Designing a minibinder for a Lactococcus acetyltransferase

The target was a GNAT family acetyltransferase from Lactococcus.

Target sequence: MKERGAMKTELRLAKDTDLDTVISIIEDARHFLAISGSDQWQHSPYPARSDLAQDIFLGFGHLFIVDHQIAGYVALISGENPYYDKLSHGKWLESETGEIIEIGRMALLSDYRGRGLSKAFYQSIFTLAFRKNYKDLRLWTHPKNSVQQHLFLREGFKKVGILDFEGERWAYQKLL

Starting binder: MTKEEKIAKFIAEFIAFLAEGDLEKAKEFLEEAKKILESGDVEAEIKFLKKHPAKVNYLVNLYREGKLTKEEVIKKLLE

A model of the two together, with the target as the first chain:
């Protein structure tokens, strides 16, 4: 009974008018990462306003909604990225027909952390990707980010190699 | 100049506006392009931007980082 009425989650496409909200979500996550001792997002403006505006214009930006409230943000970057040809120390898993989607700039607001919503967030992404026939999901993280690496493995991603994005990144892939 | 080269030049200019993060100026550029290009060429530009978002995203990132000139962006669009 509780599972039907406990929580409602969805992803919705971010609009131009959401840009300031998206910036606020990223700044909240940047602050959390700082107090957690992570170097992620601390040493440059990235993700900057221009990165987030680009997400929204290209149709990548999505808001994660929990019980009608904005709880987080993610960029779902569709299509083939030429950088994928530069994978080393492994290879991409073969996909028959599915199109590629890259998951990036994923953040939960402070009020929604520690409640198990990360799993619901990933499940919302997988549902949207499957519905849109994006069956090749890709993401990466820093070699030292063991928490995120563990989370990727829990969510069914496999480490497939190494990419160089201004330094080493461990690349992960999930086929739906 | 070929039609493809004209379209690639306009896409490269649009990429420069996106790299600056000025969404309003990027939209204004598309509106001004309608006055200069035939309507079919503007529609083709918009269709390319929406059909190849990962390639556009990649080129914008490289241009923003100073790793490509505008001419190199045009060359990659014609590949």
């Amino acid at each position: 009974m509780k599972e039907r009425g406990a929580m409602k989650t969805e992803l919705r496409l971010a609009k131009d008018t959401d840009l300031d909200t998206v910036i606020s979500i990223i700044e909240d996550a940047r602050h959390f990462l700082a107090i957690s001792g992570s170097d992620q997002w601390q040493h440059s403006p990235y993700p900057a306003r221009s990165d987030l505006a680009q997400d929204i214009f290209l149709g990548f930006g999505h808001l994660f909604i929990v019980d009608h409230q904005i709880a987080g943000y993610v960029a779902l970057i569709s299509g083939e990225n030429p950088y994928y040809d530069k994978l080393s120390h492994g290879k991409w898993l073969e996909s028959e027909t599915g199109e590629i989607i890259e998951i990036g700039r994923m953040a939960l607001l402070s009020d929604y952390r520690g409640r198990g919503l990360s799993k619901a967030f990933y499940q919302s992404i997988f549902t949207l990707a499957f519905r849109k026939n994006y069956k090749d999901l890709r993401l990466w993280t820093h070699p030292k980010n063991s928490v995120q690496q563990h989370l990727f493995l829990r969510e069914g991603f496999k480490k497939v190699g190494i990419l160089d994005f201004e330094g080493e990144r461990w690349a992960y892939q999930k086929l739906l | 100049m070929t039609k493809e080269e004209k379209i690639a030049k306009f896409i490269a200019e649009f990429i420069a506006f996106l790299a600056e993060g000025d969404l309003e100026k990027a939209k204004e550029f598309l509106e001004e392009a309608k006055k200069i290009l035939e309507s079919g060429d503007v529609e083709a530009e918009i269709k390319f931007l929406k059909k190849h978002p990962a390639k556009v995203n990649y080129l914008v990132n490289l241009y923003r980082e100073g790793k490509l000139t505008k001419e190199e962006v045009i060359k990659k669009l014609l590949e």

All structures and binding outcomes here were computed, not measured.

1. With Phe14Ile/Leu23Ile in place, the binder was predicted to bind better. Both positions kept packing on the target's Phe57, and Ile23, in helix 2, traded target Asp16 for Ala53. The binder's Ala26 and Lys27 also reached Phe57, suggesting a snugger fit around that ring. Both mutations were kept.

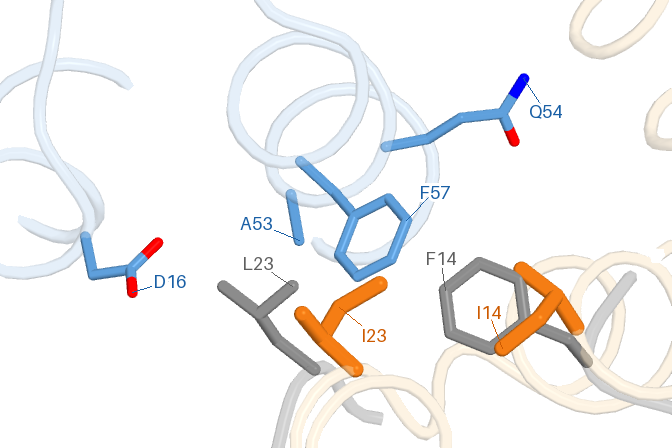
Phe14Ile/Leu23Ile near target Asp16, Ala53, Gln54 and Phe57, with old side chains gray, new ones orange and target residues blue. Each close-up shows one of several predicted models, with close polar atoms joined by dashes; the discussion ignores those that don't recur across predictions.

2. Pro53Phe/Val60Tyr left predicted binding about unchanged from the running best. In helix 4, Tyr60 kept valine's contact with target Gln54 and added hydrogen bonds to Ser50 and Asp51. Position 53 moved from target Phe60 to Leu58, and the binder's Ala54 lost its backbone hydrogen bond to target Ser78. Gains and losses may have cancelled, and neither mutation was kept.

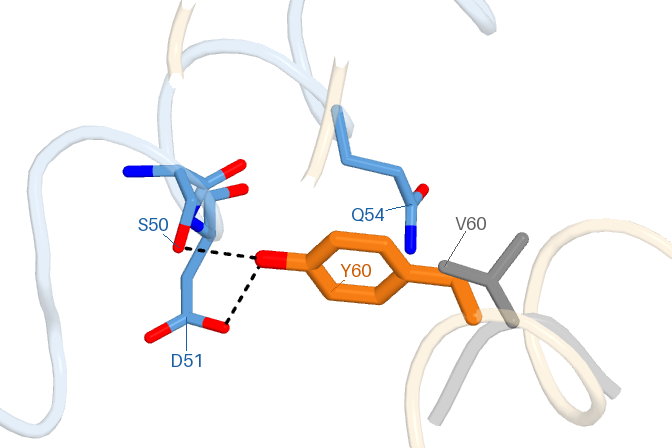
Val60Tyr beside target Ser50, Asp51 and Gln54.

3. Relative to the running best, Leu18Val/Ala26Pro was expected to bind better. Val18, in helix 1, packed on target Gln54 as well as Phe57, while Pro26 stayed against Phe57. The binder's Ile23 extended to target Asp16 and Leu19. The small nonpolar side chains may have let the helices settle closer, and the pair was carried forward.

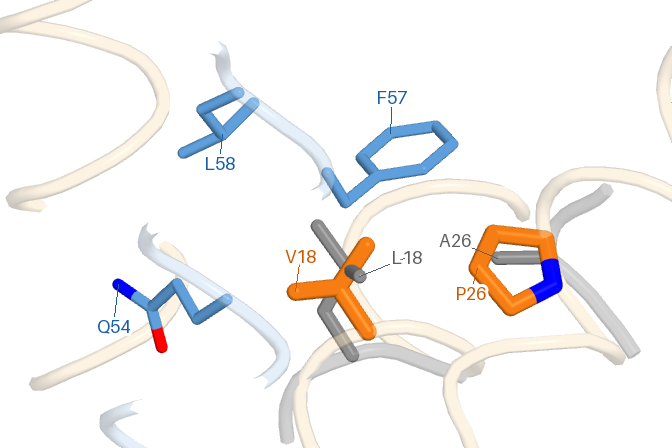
Leu18Val/Ala26Pro with target Gln54, Phe57 and Leu58.

4. Val18Leu/Asn57Ala/Val60Lys improved modelled binding and shifted the pose. Lys60 added a salt bridge to target Asp51 and a hydrogen bond to Ser50, a natural fit for a long, positive side chain. The restored Leu18 covered target Ala53, Gln54 and Phe57, and the backbone of binder Gly21 bonded to target Arg49. Ala57 gave up asparagine's hydrogen bonds to target Gln54, so these were apparently dispensable in the new pose. All three mutations joined the running best.

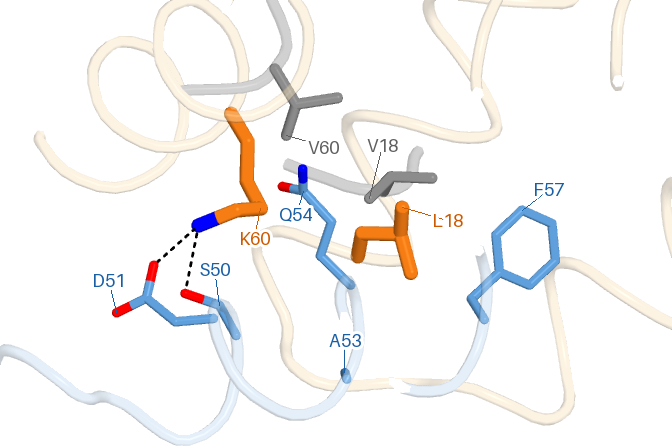
Val18Leu/Val60Lys among target Ser50, Asp51, Ala53, Gln54 and Phe57.

5. The Lys50Tyr/Arg64His variant's predicted engagement with the target fell sharply. The binder's Lys50, in helix 3, had packed on target Leu58, whereas tyrosine found no steady partner. His64 still touched target Ser50 but lacked arginine's hydrogen bond, perhaps for want of reach. The binder's Lys51 also lost its backbone bond to target Glu80. The pair was dropped.

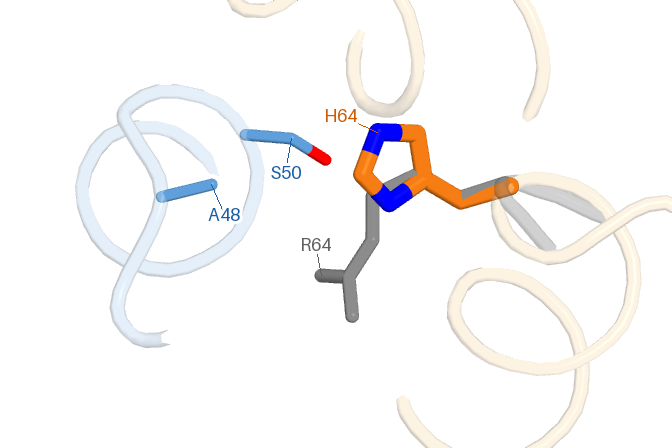
Arg64His near target Ala48 and Ser50, with the old binder laid onto the new pose.

6. With Ala57Asp/Lys60Gln, the binder was computed to bind worse. Asp57 put a negative charge near target Asp51, while Gln60 kept hydrogen bonding to Ser50 but could not form lysine's salt bridge. The binder's Arg64 picked up Asp51 instead, which apparently did not make up for the poorer charge match. Neither mutation was retained.

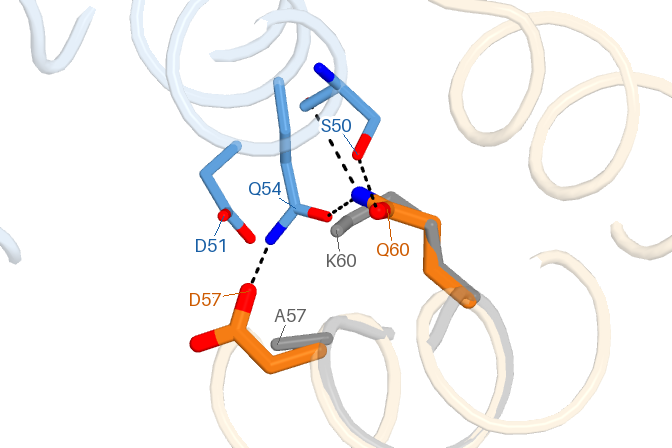
Ala57Asp/Lys60Gln facing target Ser50, Asp51 and Gln54.

7. Asp22Ser/Ile46Met raised predicted binding above the running best. In helix 3, Ile46 had only grazed target Phe57, whereas the longer, flexible methionine packed against it. Loop residue 22 went from no steady contact to brushing target Ala53, which the binder's Ile23 also regained. Fuller burial of this nonpolar patch may explain the gain. Both mutations were kept.

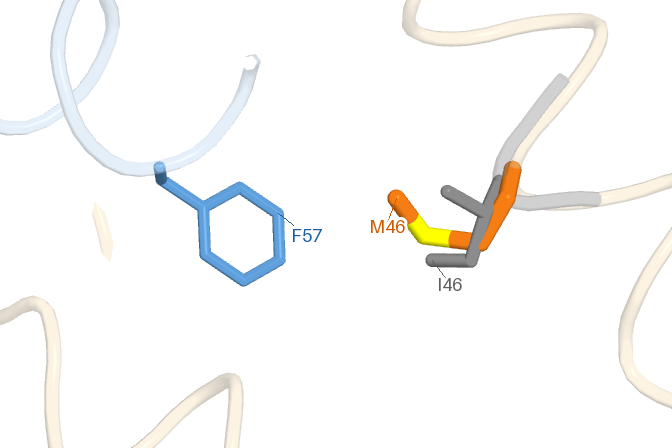
Ile46Met next to target Phe57.

8. Against the running best, Pro53Asn/Val56Thr was expected to bind far worse, and no reliable bound structure emerged. The binder's Pro53 had packed on target Phe60 and Ile77, with its backbone bonded to Gln54, and Val56 had rested on that same glutamine. Making both positions polar plausibly spoiled this packing. The pair was discarded.

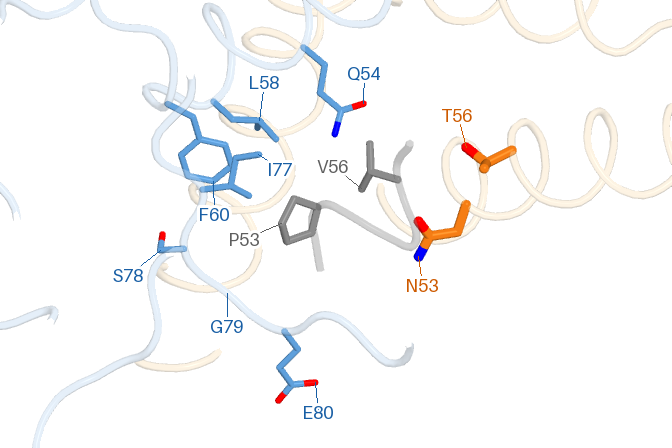
Pro53Asn/Val56Thr laid onto the earlier design's pose, near target Gln54, Leu58, Phe60 and Ile77.

9. Ile23Val/Lys27Phe greatly reduced modelled binding, leaving the binder's placement uncertain. Ile23 had nestled among target Asp16, Leu19, Ala53, Ile56 and Phe57, and Lys27 had lain on Phe57 while forming a salt bridge with Asp16. Valine offers less bulk and phenylalanine no charge, so either could have been responsible. Neither went forward.

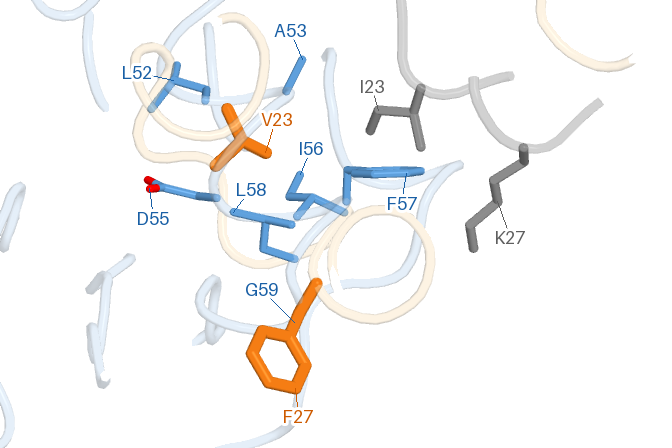
Ile23Val/Lys27Phe laid onto the earlier design's pose, near target Ala53, Ile56 and Phe57.

10. For Lys60Gln/Asn61Leu, predicted engagement dropped steeply. Gln60 bonded to target Gln54 but lost lysine's hold on Ser50 and Asp51. Leu61 reached target Phe165, and the binder's Arg64 again took up Asp51, yet binder Pro53 lost its bond to target Gln54 and Val56 its packing there. The new nonpolar contact seemed a poor trade, and the running best stood.

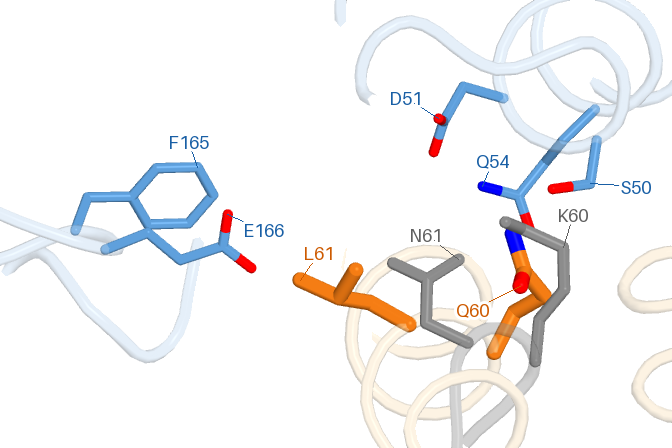
Lys60Gln/Asn61Leu with target Ser50, Asp51, Gln54, Phe165 and Glu166.

11. Carrying Leu49Gln/Val56Ala, the binder was predicted to bind far worse. Gln49 packed on target Leu58, which leucine had only skimmed, but the small Ala56 hardly reached target Gln54, and binder Pro53 lost its bond to that residue. Looser packing there, or a polar group in the binder's helix 3, may have been the cost. The mutations were set aside.

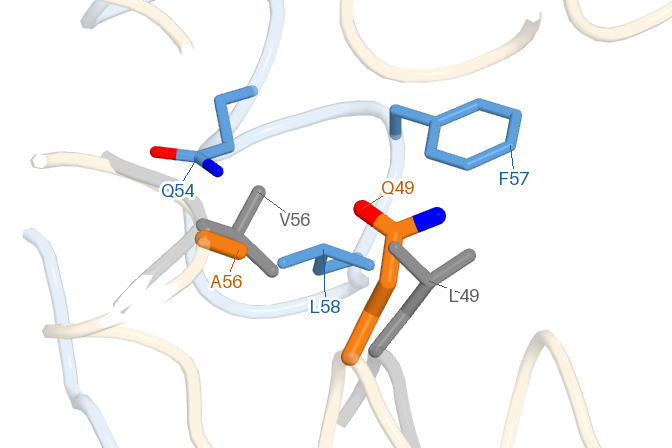
Leu49Gln/Val56Ala near target Gln54, Phe57 and Leu58.

12. Leu18Glu/Leu49Lys severely weakened computed binding and gave no trustworthy pose. The binder's Leu18 had covered target Ala53, Gln54 and Phe57, and Leu49 had sat at the edge of Phe57 and Leu58. Burying charges against this largely nonpolar surface would probably be costly. Both leucines stayed.

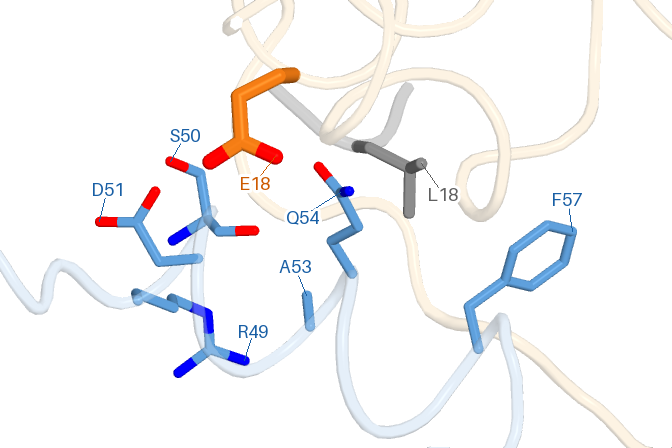
Leu18Glu laid onto the earlier design's pose, near target Ala53, Gln54 and Phe57.

13. Compared with the running best, Gly21Leu/Pro26Tyr was expected to bind much worse, with no dependable docking position. The binder's Gly21 had bonded through its backbone to target Arg49, and Pro26 had packed on target Phe57. Larger side chains may have distorted the loop or crowded the ring. The pair was rejected.

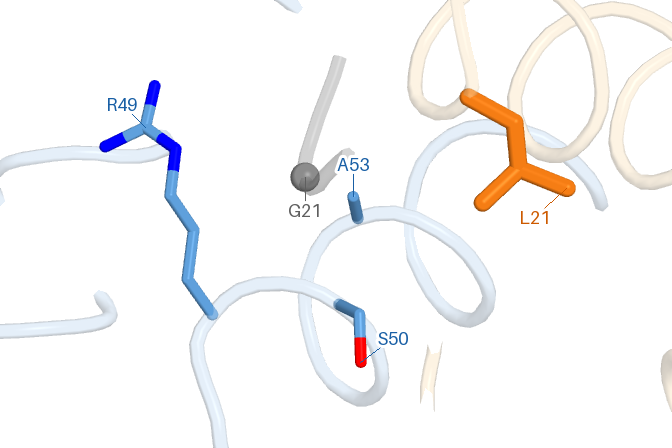
Gly21Leu laid onto the earlier design's pose, near target Arg49, Ser50 and Ala53.

14. Ile23Trp/Asn61Arg/Arg64Thr cut modelled binding heavily. Trp23 kept target Leu19 and Ala53 and made a backbone bond with Arg49, but lost Asp16, Ile56 and Phe57. The binder's Leu18 also left Phe57 and Lys27 lost its salt bridge, as if the bulky ring had pried the site open. Arg61 gained a salt bridge with target Glu166, while Thr64 lost hold of Ser50. None was kept.

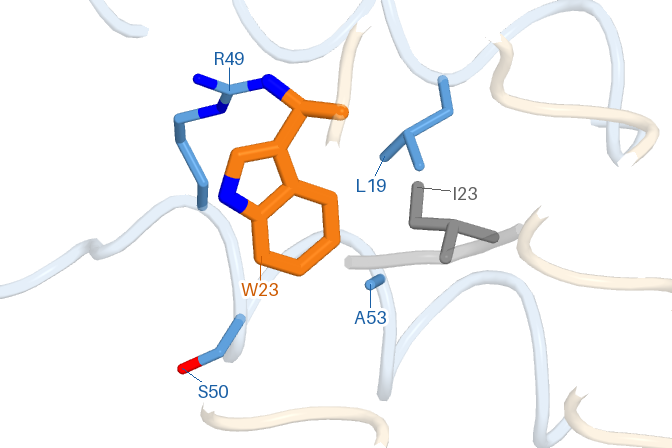
Ile23Trp near target Leu19, Arg49, Ser50 and Ala53, with the old binder laid onto the new pose.

15. The predicted engagement of Pro26Gln/Ala54Val/Arg64Glu fell far below the running best, and no credible pose was found. The mutations put a polar group where proline had met target Phe57, added bulk where alanine had met target Asn81, and reversed a charge beside target Ser50, close to the acidic Asp51. Any could have contributed, and all were dropped.

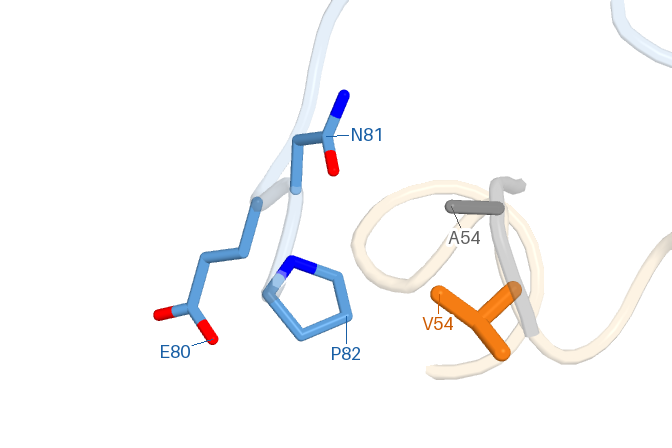
Ala54Val beside target Glu80, Asn81 and Pro82.

The overall best came from step 7 and carried Phe14Ile/Asp22Ser/Leu23Ile/Ala26Pro/Ile46Met/Asn57Ala/Val60Lys. It was predicted to bind far better than the starting design, with a confidently modelled interface.

Final binder: MTKEEKIAKFIAEIIAFLAEGSIEKPKEFLEEAKKILESGDVEAEMKFLKKHPAKVAYLKNLYREGKLTKEEVIKKLLE

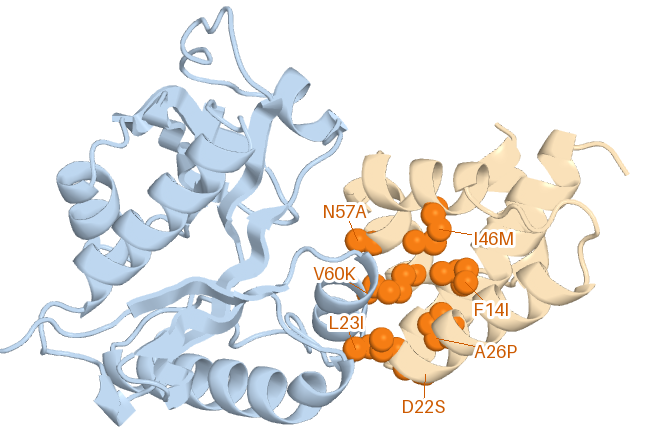
The final complex, with the target pale blue, the binder pale orange and side chains that differ from the start as orange spheres.

Since mutations always came in groups, the lessons for single positions are inferences. The predictions favor enclosing the target's Phe57 in medium-sized nonpolar side chains: the binder's Ile14, Leu18, Ile23, Pro26, Leu30 and Met46. Around that patch, they favor long positive residues, with binder Lys27 at target Asp16, Lys60 at Ser50 and Asp51, Arg64 at Ser50, and Lys50 lying on Leu58. They also favor binder Pro53 and Val56 against target Gln54, and backbone bonds from binder Gly21 to target Arg49 and binder Lys51 to target Glu80.

The predictions argue against acidic residues near target Asp51, polar or charged replacements in the nonpolar patch, and extra bulk at binder positions 21, 23 and 26. New contacts with target Phe165 or Glu166 did not offset losses at the main site.